# A minibinder for the DUF1795 domain-containing protein of Nitrosospira multiformis

Target sequence: MAAERTLGPDGPPLAYPIQEVNLHLIRQAGNAAFPVQRISLSGKGSATFERGNELLQVAYPTAELIDLLNELYKIRFFELPSQYTTRYSVFLKEDGMIATSALRMMDTGSTRICFAVTGYEKCITYGRDGPHDLENIVNRVFDDIEKQVKRK

Starting binder: NDPEERRYRVHNQTLIHFIGKYLRGEISDERFDDLAEWAMEQEGETEAQPEIVKAAKKIRRELRKRAAA

In silico complex, binder last:
Amino acid sequence: MAAERTLGPDGPPLAYPIQEVNLHLIRQAGNAAFPVQRISLSGKGSATFERGNELLQVAYPTAELIDLLNELYKIRFFELPSQYTTRYSVFLKEDGMIATSALRMMDTGSTRICFAVTGYEKCITYGRDGPHDLENIVNRVFDDIEKQVKRK
Amino acid sequence: NDPEERRYRVHNQTLIHFIGKYLRGEISDERFDDLAEWAMEQEGETEAQPEIVKAAKKIRRELRKRAAA
């Protein structure tokens, strides 16, 4: 049976082995008082948490990674825009046309989450205007990892 | 700063993204309904969002009519 491994620019392959998966989550507050935090999750079984001078090996079992991937699919992660850092607005004009305006956001902090498999990568970067469900997923992953570090 | 324009202004980046794809013909009517509904749930209240979605559908219908002529 031929694999349904089709790599389109609009989404990941229909099927891929878990061992190819890499997730990277990066969070920064936009000031020097709070260090950049990085989580790296691998389908090969390794996971790390980096905060300031600390680089720690952490546990992220395959079952939890699969659950996280399912949540990303549920919120349509692969269909979302890749950035929320340029703020747009639209409004309805009197002639029935839709008008667009743009406002550049000043950096006050940012979050970036990336999914990668062989031949496909999707990242989303947001500041304070990320979709609610994506923000919740990312915050939960950081919370879960931070609890492991504190237990030691 | 027309009060009527402010009443119909939308800042929801996810919804704006999907409106763009829809007007370009990249997603179907049915799929756009699902995506727009989800996008509206992701941000706080705004009365303008359903009106902008309606306007996008009207514009898309007009674009299809012009292409068929």

None of these binders has been made or assayed, so every structure and binding effect here is a prediction.

## Helix 3 and the N-terminal segment

With D34N, predicted binding weakens relative to the starting design, our reference. The binder's Asp34, on helix 3, only grazes the target's Arg76, and so does asparagine. The swap removes a negative charge near that arginine, which may cost some attraction. Elsewhere, the binder's Arg9 and His11 lose touch with the target's Ser89.

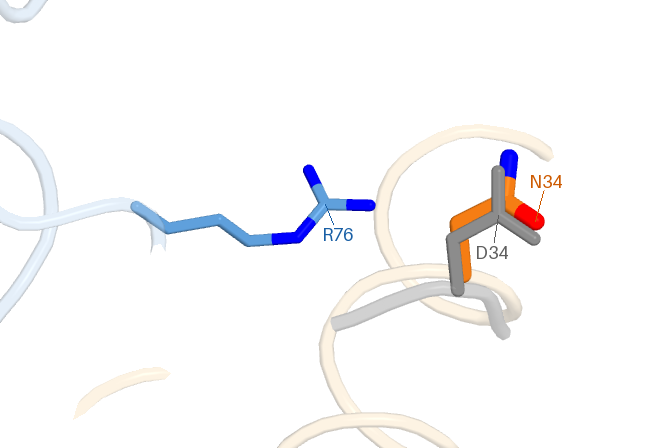
D34N beside the target's Arg76, with the old side chain in gray, the new one in orange and target residues in blue. Here and below, any dashes link polar atoms that lie close in one sampled model; the text goes by what most predictions agree on, which may be fewer bonds.

As a result of R6N, computed affinity holds about level. Neither arginine nor asparagine at this helix 1 position keeps a steady contact with the target, which probably explains the indifference. We leave the reference as it is.

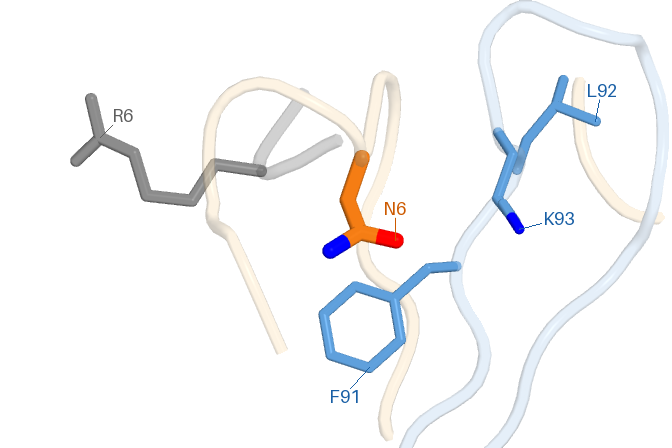
R6N near the target's Phe91, Leu92 and Lys93, with the old binder laid onto the new pose.

Next is mutant D2Y/R9F/R31K, and its predicted affinity falls below the reference. Binder position 2 stays out of contact, and Lys31 keeps the salt bridge Arg31 made with the target's Glu79. The visible change is in the loop after helix 1, where Arg9 hydrogen-bonds to the target's Ser89 and lies against Phe91, while phenylalanine holds neither. The pose shifts, and the backbone hydrogen bond from the binder's Val10 to the target's Val90 is among the losses. I suspect R9F, though it is never tried alone.

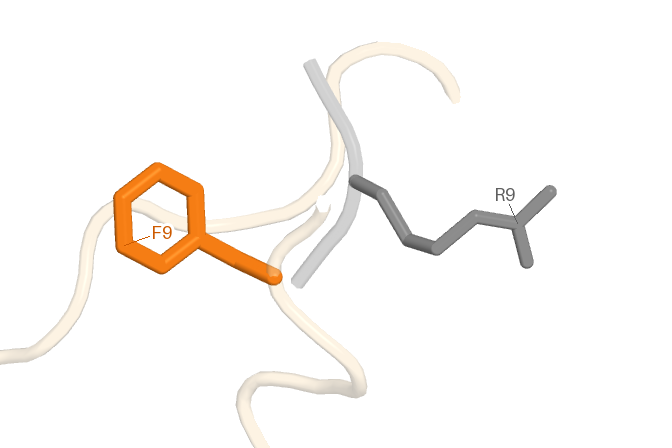
R9F, with the old binder laid onto the new pose and no target residue close enough to draw.

## Helix 4 and its neighbors

I52V, within the binding region, is predicted to disfavor binding. The binder's Ile52, on helix 4, rests against the target's strand at Val90, Phe91 and Leu92. With valine, just one carbon smaller, the binder cannot be placed reliably. Perhaps that carbon is needed to fill this hydrophobic patch.

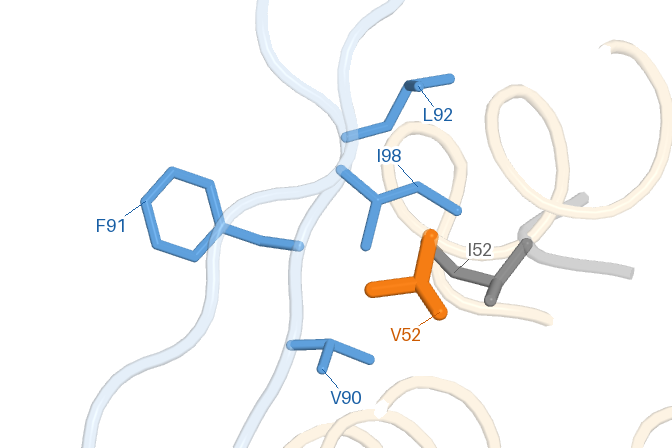
I52V with the target's Val90, Phe91, Leu92 and Ile98, the mutant laid onto the earlier pose.

With E43P, modelled binding weakens sharply. The binder's Glu43 has no lasting target contact, yet the mutant yields no trustworthy pose. Proline lacks a backbone NH and restricts the chain, so it plausibly disrupts helix 3.

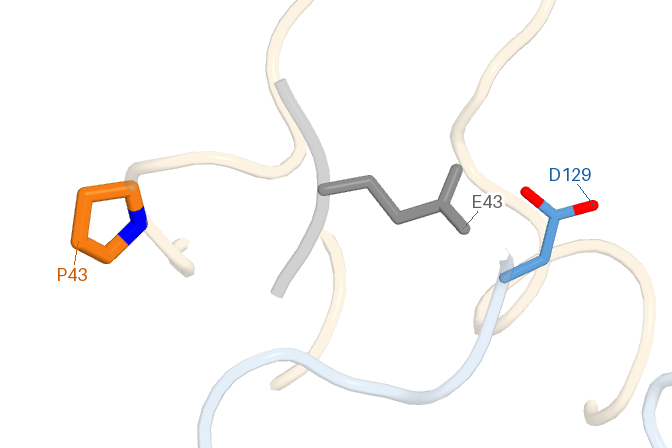
E43P near the target's Asp129, with the mutant laid onto the earlier pose.

As a result of K58R, predicted affinity increases. Lys58, on the binder's helix 4, has no steady partner, whereas arginine lies against the target's Gly96 and hydrogen-bonds to its backbone. The charge is unchanged, so the benefit probably comes from the longer reach and broader hydrogen-bonding group. The binder's Ile59 also picks up the target's Met97, and its Arg31 forms a salt bridge with the target's Asp10. This mutant becomes the reference.

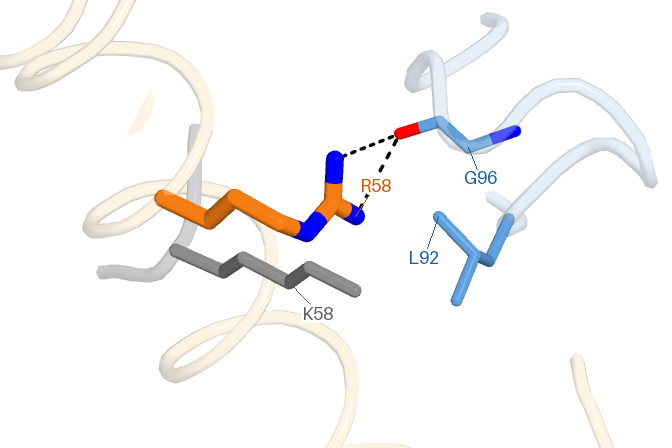
K58R beside the target's Leu92 and Gly96.

For mutant Q42N/I52L, expected affinity is lower than the reference. The binder's Asn42 hydrogen-bonds to the target's Asp133, which glutamine merely brushed. But Leu52, keeping the target's Val90, trades Phe91 and Leu92 for Ile98, and the binder's Gln13 loses its bond to the target's Tyr88 backbone. Leucine's different branching may fit poorly, though we can't separate the swaps.

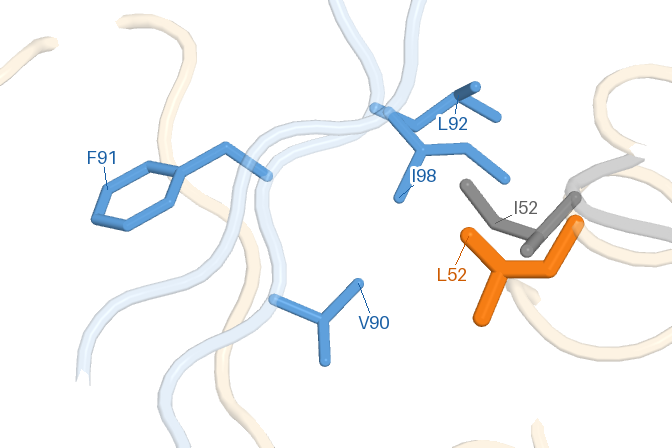
I52L among the target's Val90, Phe91, Leu92 and Ile98.

## Helix 2 and the N-terminus

I16K/H17F, on the binder's helix 2, strongly disfavors binding in the prediction. Ile16 sits on the target's Tyr88, Ser89 and Val90. Lysine still reaches Tyr88 and Val90, and adds Thr100, but brings a charge to a largely nonpolar surface. Phe17 meets the target's Pro81 as histidine did, though its ring cannot make conventional hydrogen bonds. The binder's Phe18 also loses the target's Glu79. Either swap could be responsible.

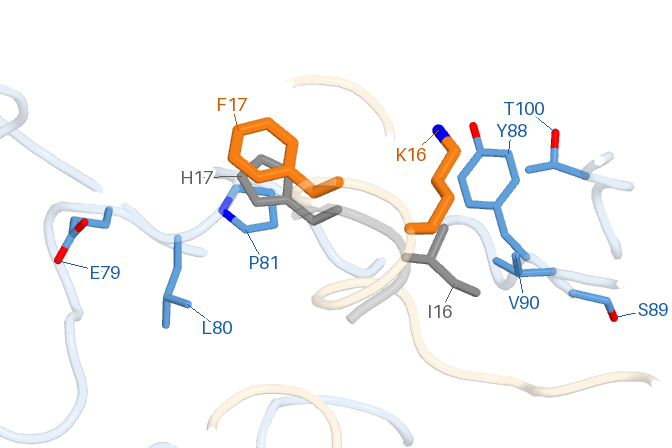
I16K and H17F with the target's Glu79, Leu80, Pro81, Tyr88, Ser89, Val90 and Thr100.

With D2T/E4L, predicted binding improves. Neither of the binder's original acidic residues holds the target. Now Leu4, on helix 1, nestles against the target's Lys93 and Glu94, and Thr2 lightly touches Glu94. The binder's Tyr8 gains backbone hydrogen bonding with the target's Leu92, although Val10 and Ala55 give up some packing. Shedding negative charge near Glu94 and adding nonpolar surface could both help. We carry the pair forward in the new reference.

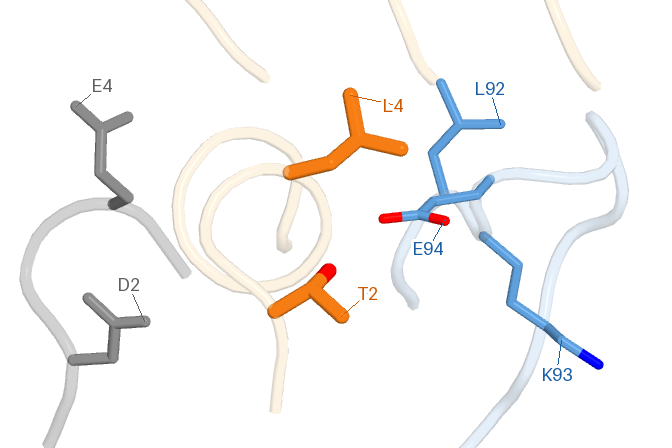
E4L and D2T near the target's Leu92, Lys93 and Glu94, with the old binder laid onto the new pose.

As a result of T2D/E43D/Q49M, computed affinity decreases. Restoring the binder's Asp2 puts a negative charge close to the target's Glu94. Asp43 only skims the target's His132, and position 49 on helix 4 stays clear of the target as either glutamine or methionine. Repulsion fits what we just saw, but the other swaps may contribute.

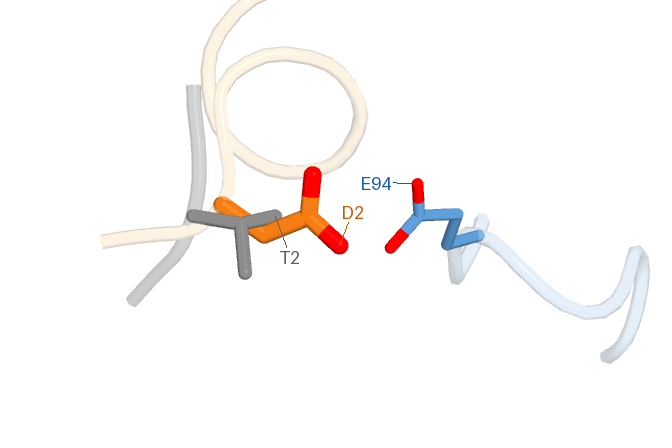
T2D beside the target's Glu94.

## Contacts around the target's strands

Now take mutant I52M, whose predicted affinity is below the reference. The binder's Met52 keeps the target's Val90, Phe91 and Leu92 and adds Ile98, so the contacts don't explain the decline. Having seen valine, leucine and methionine here, I would infer that isoleucine's particular size and branching matter.

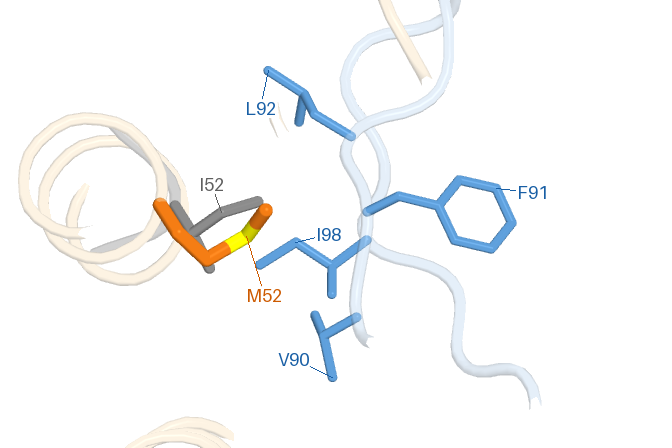
I52M among the target's Val90, Phe91, Leu92 and Ile98.

E5F/L35V/A55V is expected to disfavor binding heavily. In the reference, the binder's Glu5 lies against the target's Phe91, Leu35 just reaches Arg76 and Glu79, and Ala55 sits on Ile98. The mutant has no dependable pose to inspect. Valine is a poorer helix former than leucine or alanine and might crowd position 55, but we can't single out a cause.

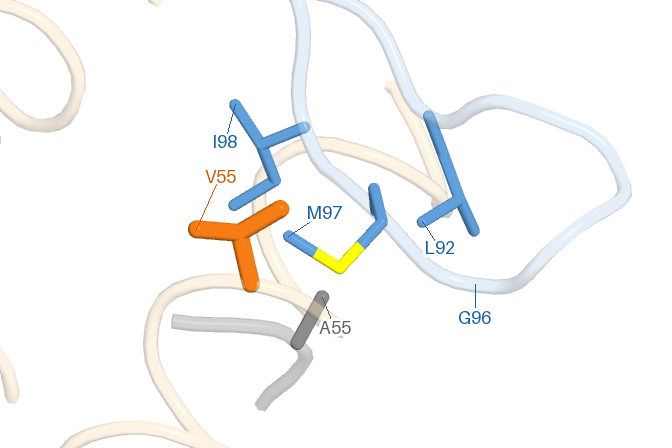
A55V near the target's Leu92, Gly96, Met97 and Ile98, with the mutant laid onto the earlier pose.

With Q13L/Q42Y, modelled binding weakens greatly. The binder's Gln13, on helix 2, fits against the target's Tyr84, Arg87 and Tyr88 and hydrogen-bonds to the Tyr88 backbone, a bond leucine's side chain cannot make. Tyrosine adds bulk where the binder's Gln42 was only faintly touching the target's Asp133. The lost bond is a reasonable suspect, but the swaps come together and the pose is too uncertain to check.

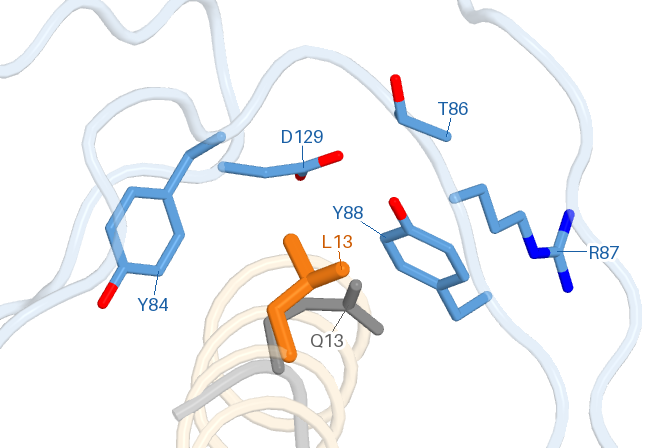
Q13L with the target's Tyr84, Thr86, Arg87, Tyr88 and Asp129.

## Helix 2 and the target's Tyr84 loop

As a result of T14N, predicted affinity stays about the same. The binder's Thr14 hydrogen-bonds to the target's Tyr84, and asparagine does too, so either small polar residue seems to serve. The binder's His17 gains a bond to the target's Glu79 backbone without evident benefit. The reference stands.

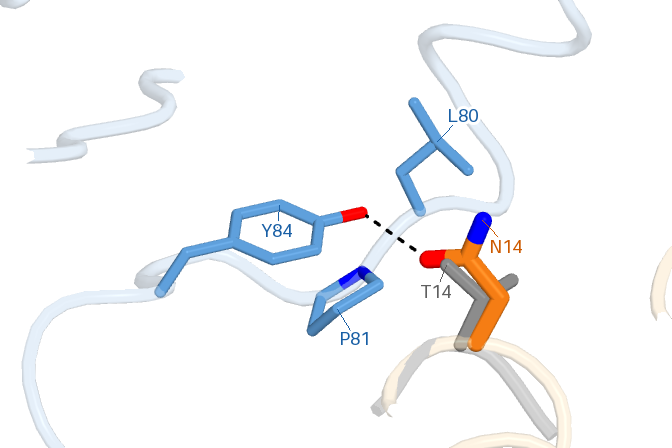
T14N beside the target's Leu80, Pro81 and Tyr84.

For mutant N1S/T14N/G20H, computed affinity rises above the reference. Binder position 1 remains out of contact, and Asn14 again bonds to the target's Tyr84. What's new is the binder's His20, which leans on the target's Thr100 and hydrogen-bonds to it, where glycine had no side chain to offer. Replacing glycine may also steady helix 2. Since T14N alone was about neutral, G20H is the likeliest contributor, though it isn't isolated. All three swaps enter the reference.

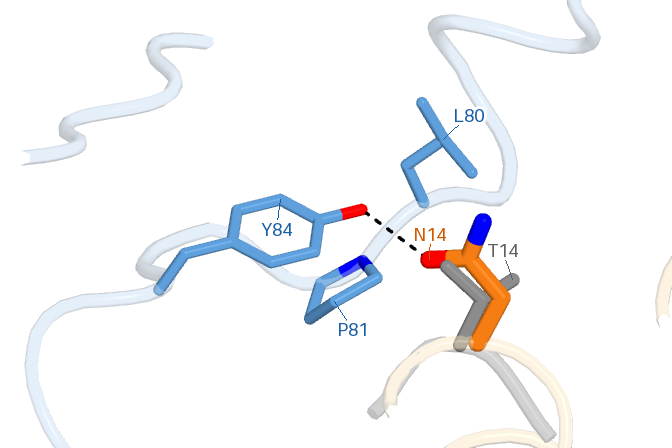
T14N in the triple mutant, with the target's Leu80, Pro81 and Tyr84.

N14F/F18N, within the binding region, is predicted to disfavor binding severely. The binder's Phe14 touches the target's Glu79 and Leu80 but gives up the hydrogen bond to Tyr84. Asn18 loses the contact that Phe18 had with Glu79, and the binder's Leu35 comes off Glu79 too. Exchanging the polar and aromatic positions apparently mismatches this loop, though we can't apportion the loss.

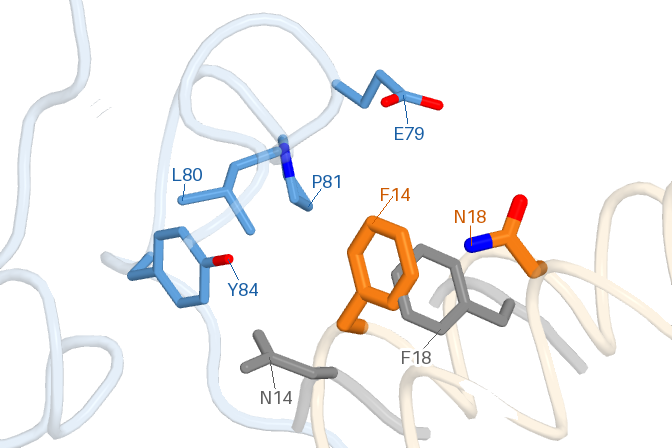
N14F and F18N with the target's Glu79, Leu80, Pro81 and Tyr84.

## The whole interface

The best design overall carries N1S/D2T/E4L/T14N/G20H/K58R. It is predicted to bind far better than the starting design, with a confidently modelled interface.

Final binder: STPLERRYRVHNQNLIHFIHKYLRGEISDERFDDLAEWAMEQEGETEAQPEIVKAAKRIRRELRKRAAA

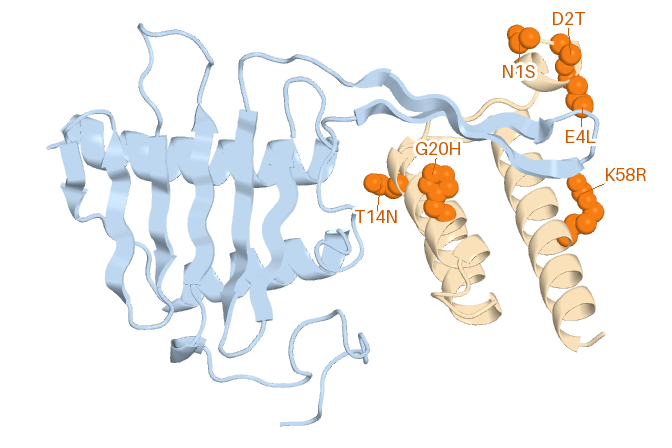
The final complex, with the target in pale blue, the binder in pale orange and side chains that differ from the start as orange spheres.

So what does this target want? The predictions favor a binder that pairs its backbone, at Tyr8 and Val10, with the target's strand at Leu92 and Val90, while its Arg9 bonds to the target's Ser89. On helix 2, they favor glutamine at 13 for the target's Tyr88 backbone, threonine or asparagine at 14 for Tyr84, hydrophobic Ile16 over Tyr88 and Val90, His17 and Phe18 against the Glu79 loop, and histidine at 20 for Thr100. Much of that rests on combined swaps.

On helix 3, the modelled binder pairs Asp34 with the target's Arg76 and Arg31 with Glu79, and lays Trp38, never varied, against Ile75 and Leu80. On helix 4, the predictions favor isoleucine at 52 against the target's Phe91, Leu92 and Ile98, with small Ala55 nearby and arginine at 58 reaching the Gly96 backbone. Near the target's Glu94, they prefer uncharged binder residues such as Thr2 and Leu4.

They argue against acidic side chains beside the target's Glu94, proline in helix 3, a charge at binder position 16, nonpolar replacements for the hydrogen-bonding residues at 9, 13 and 14, and even conservative swaps of Ile52.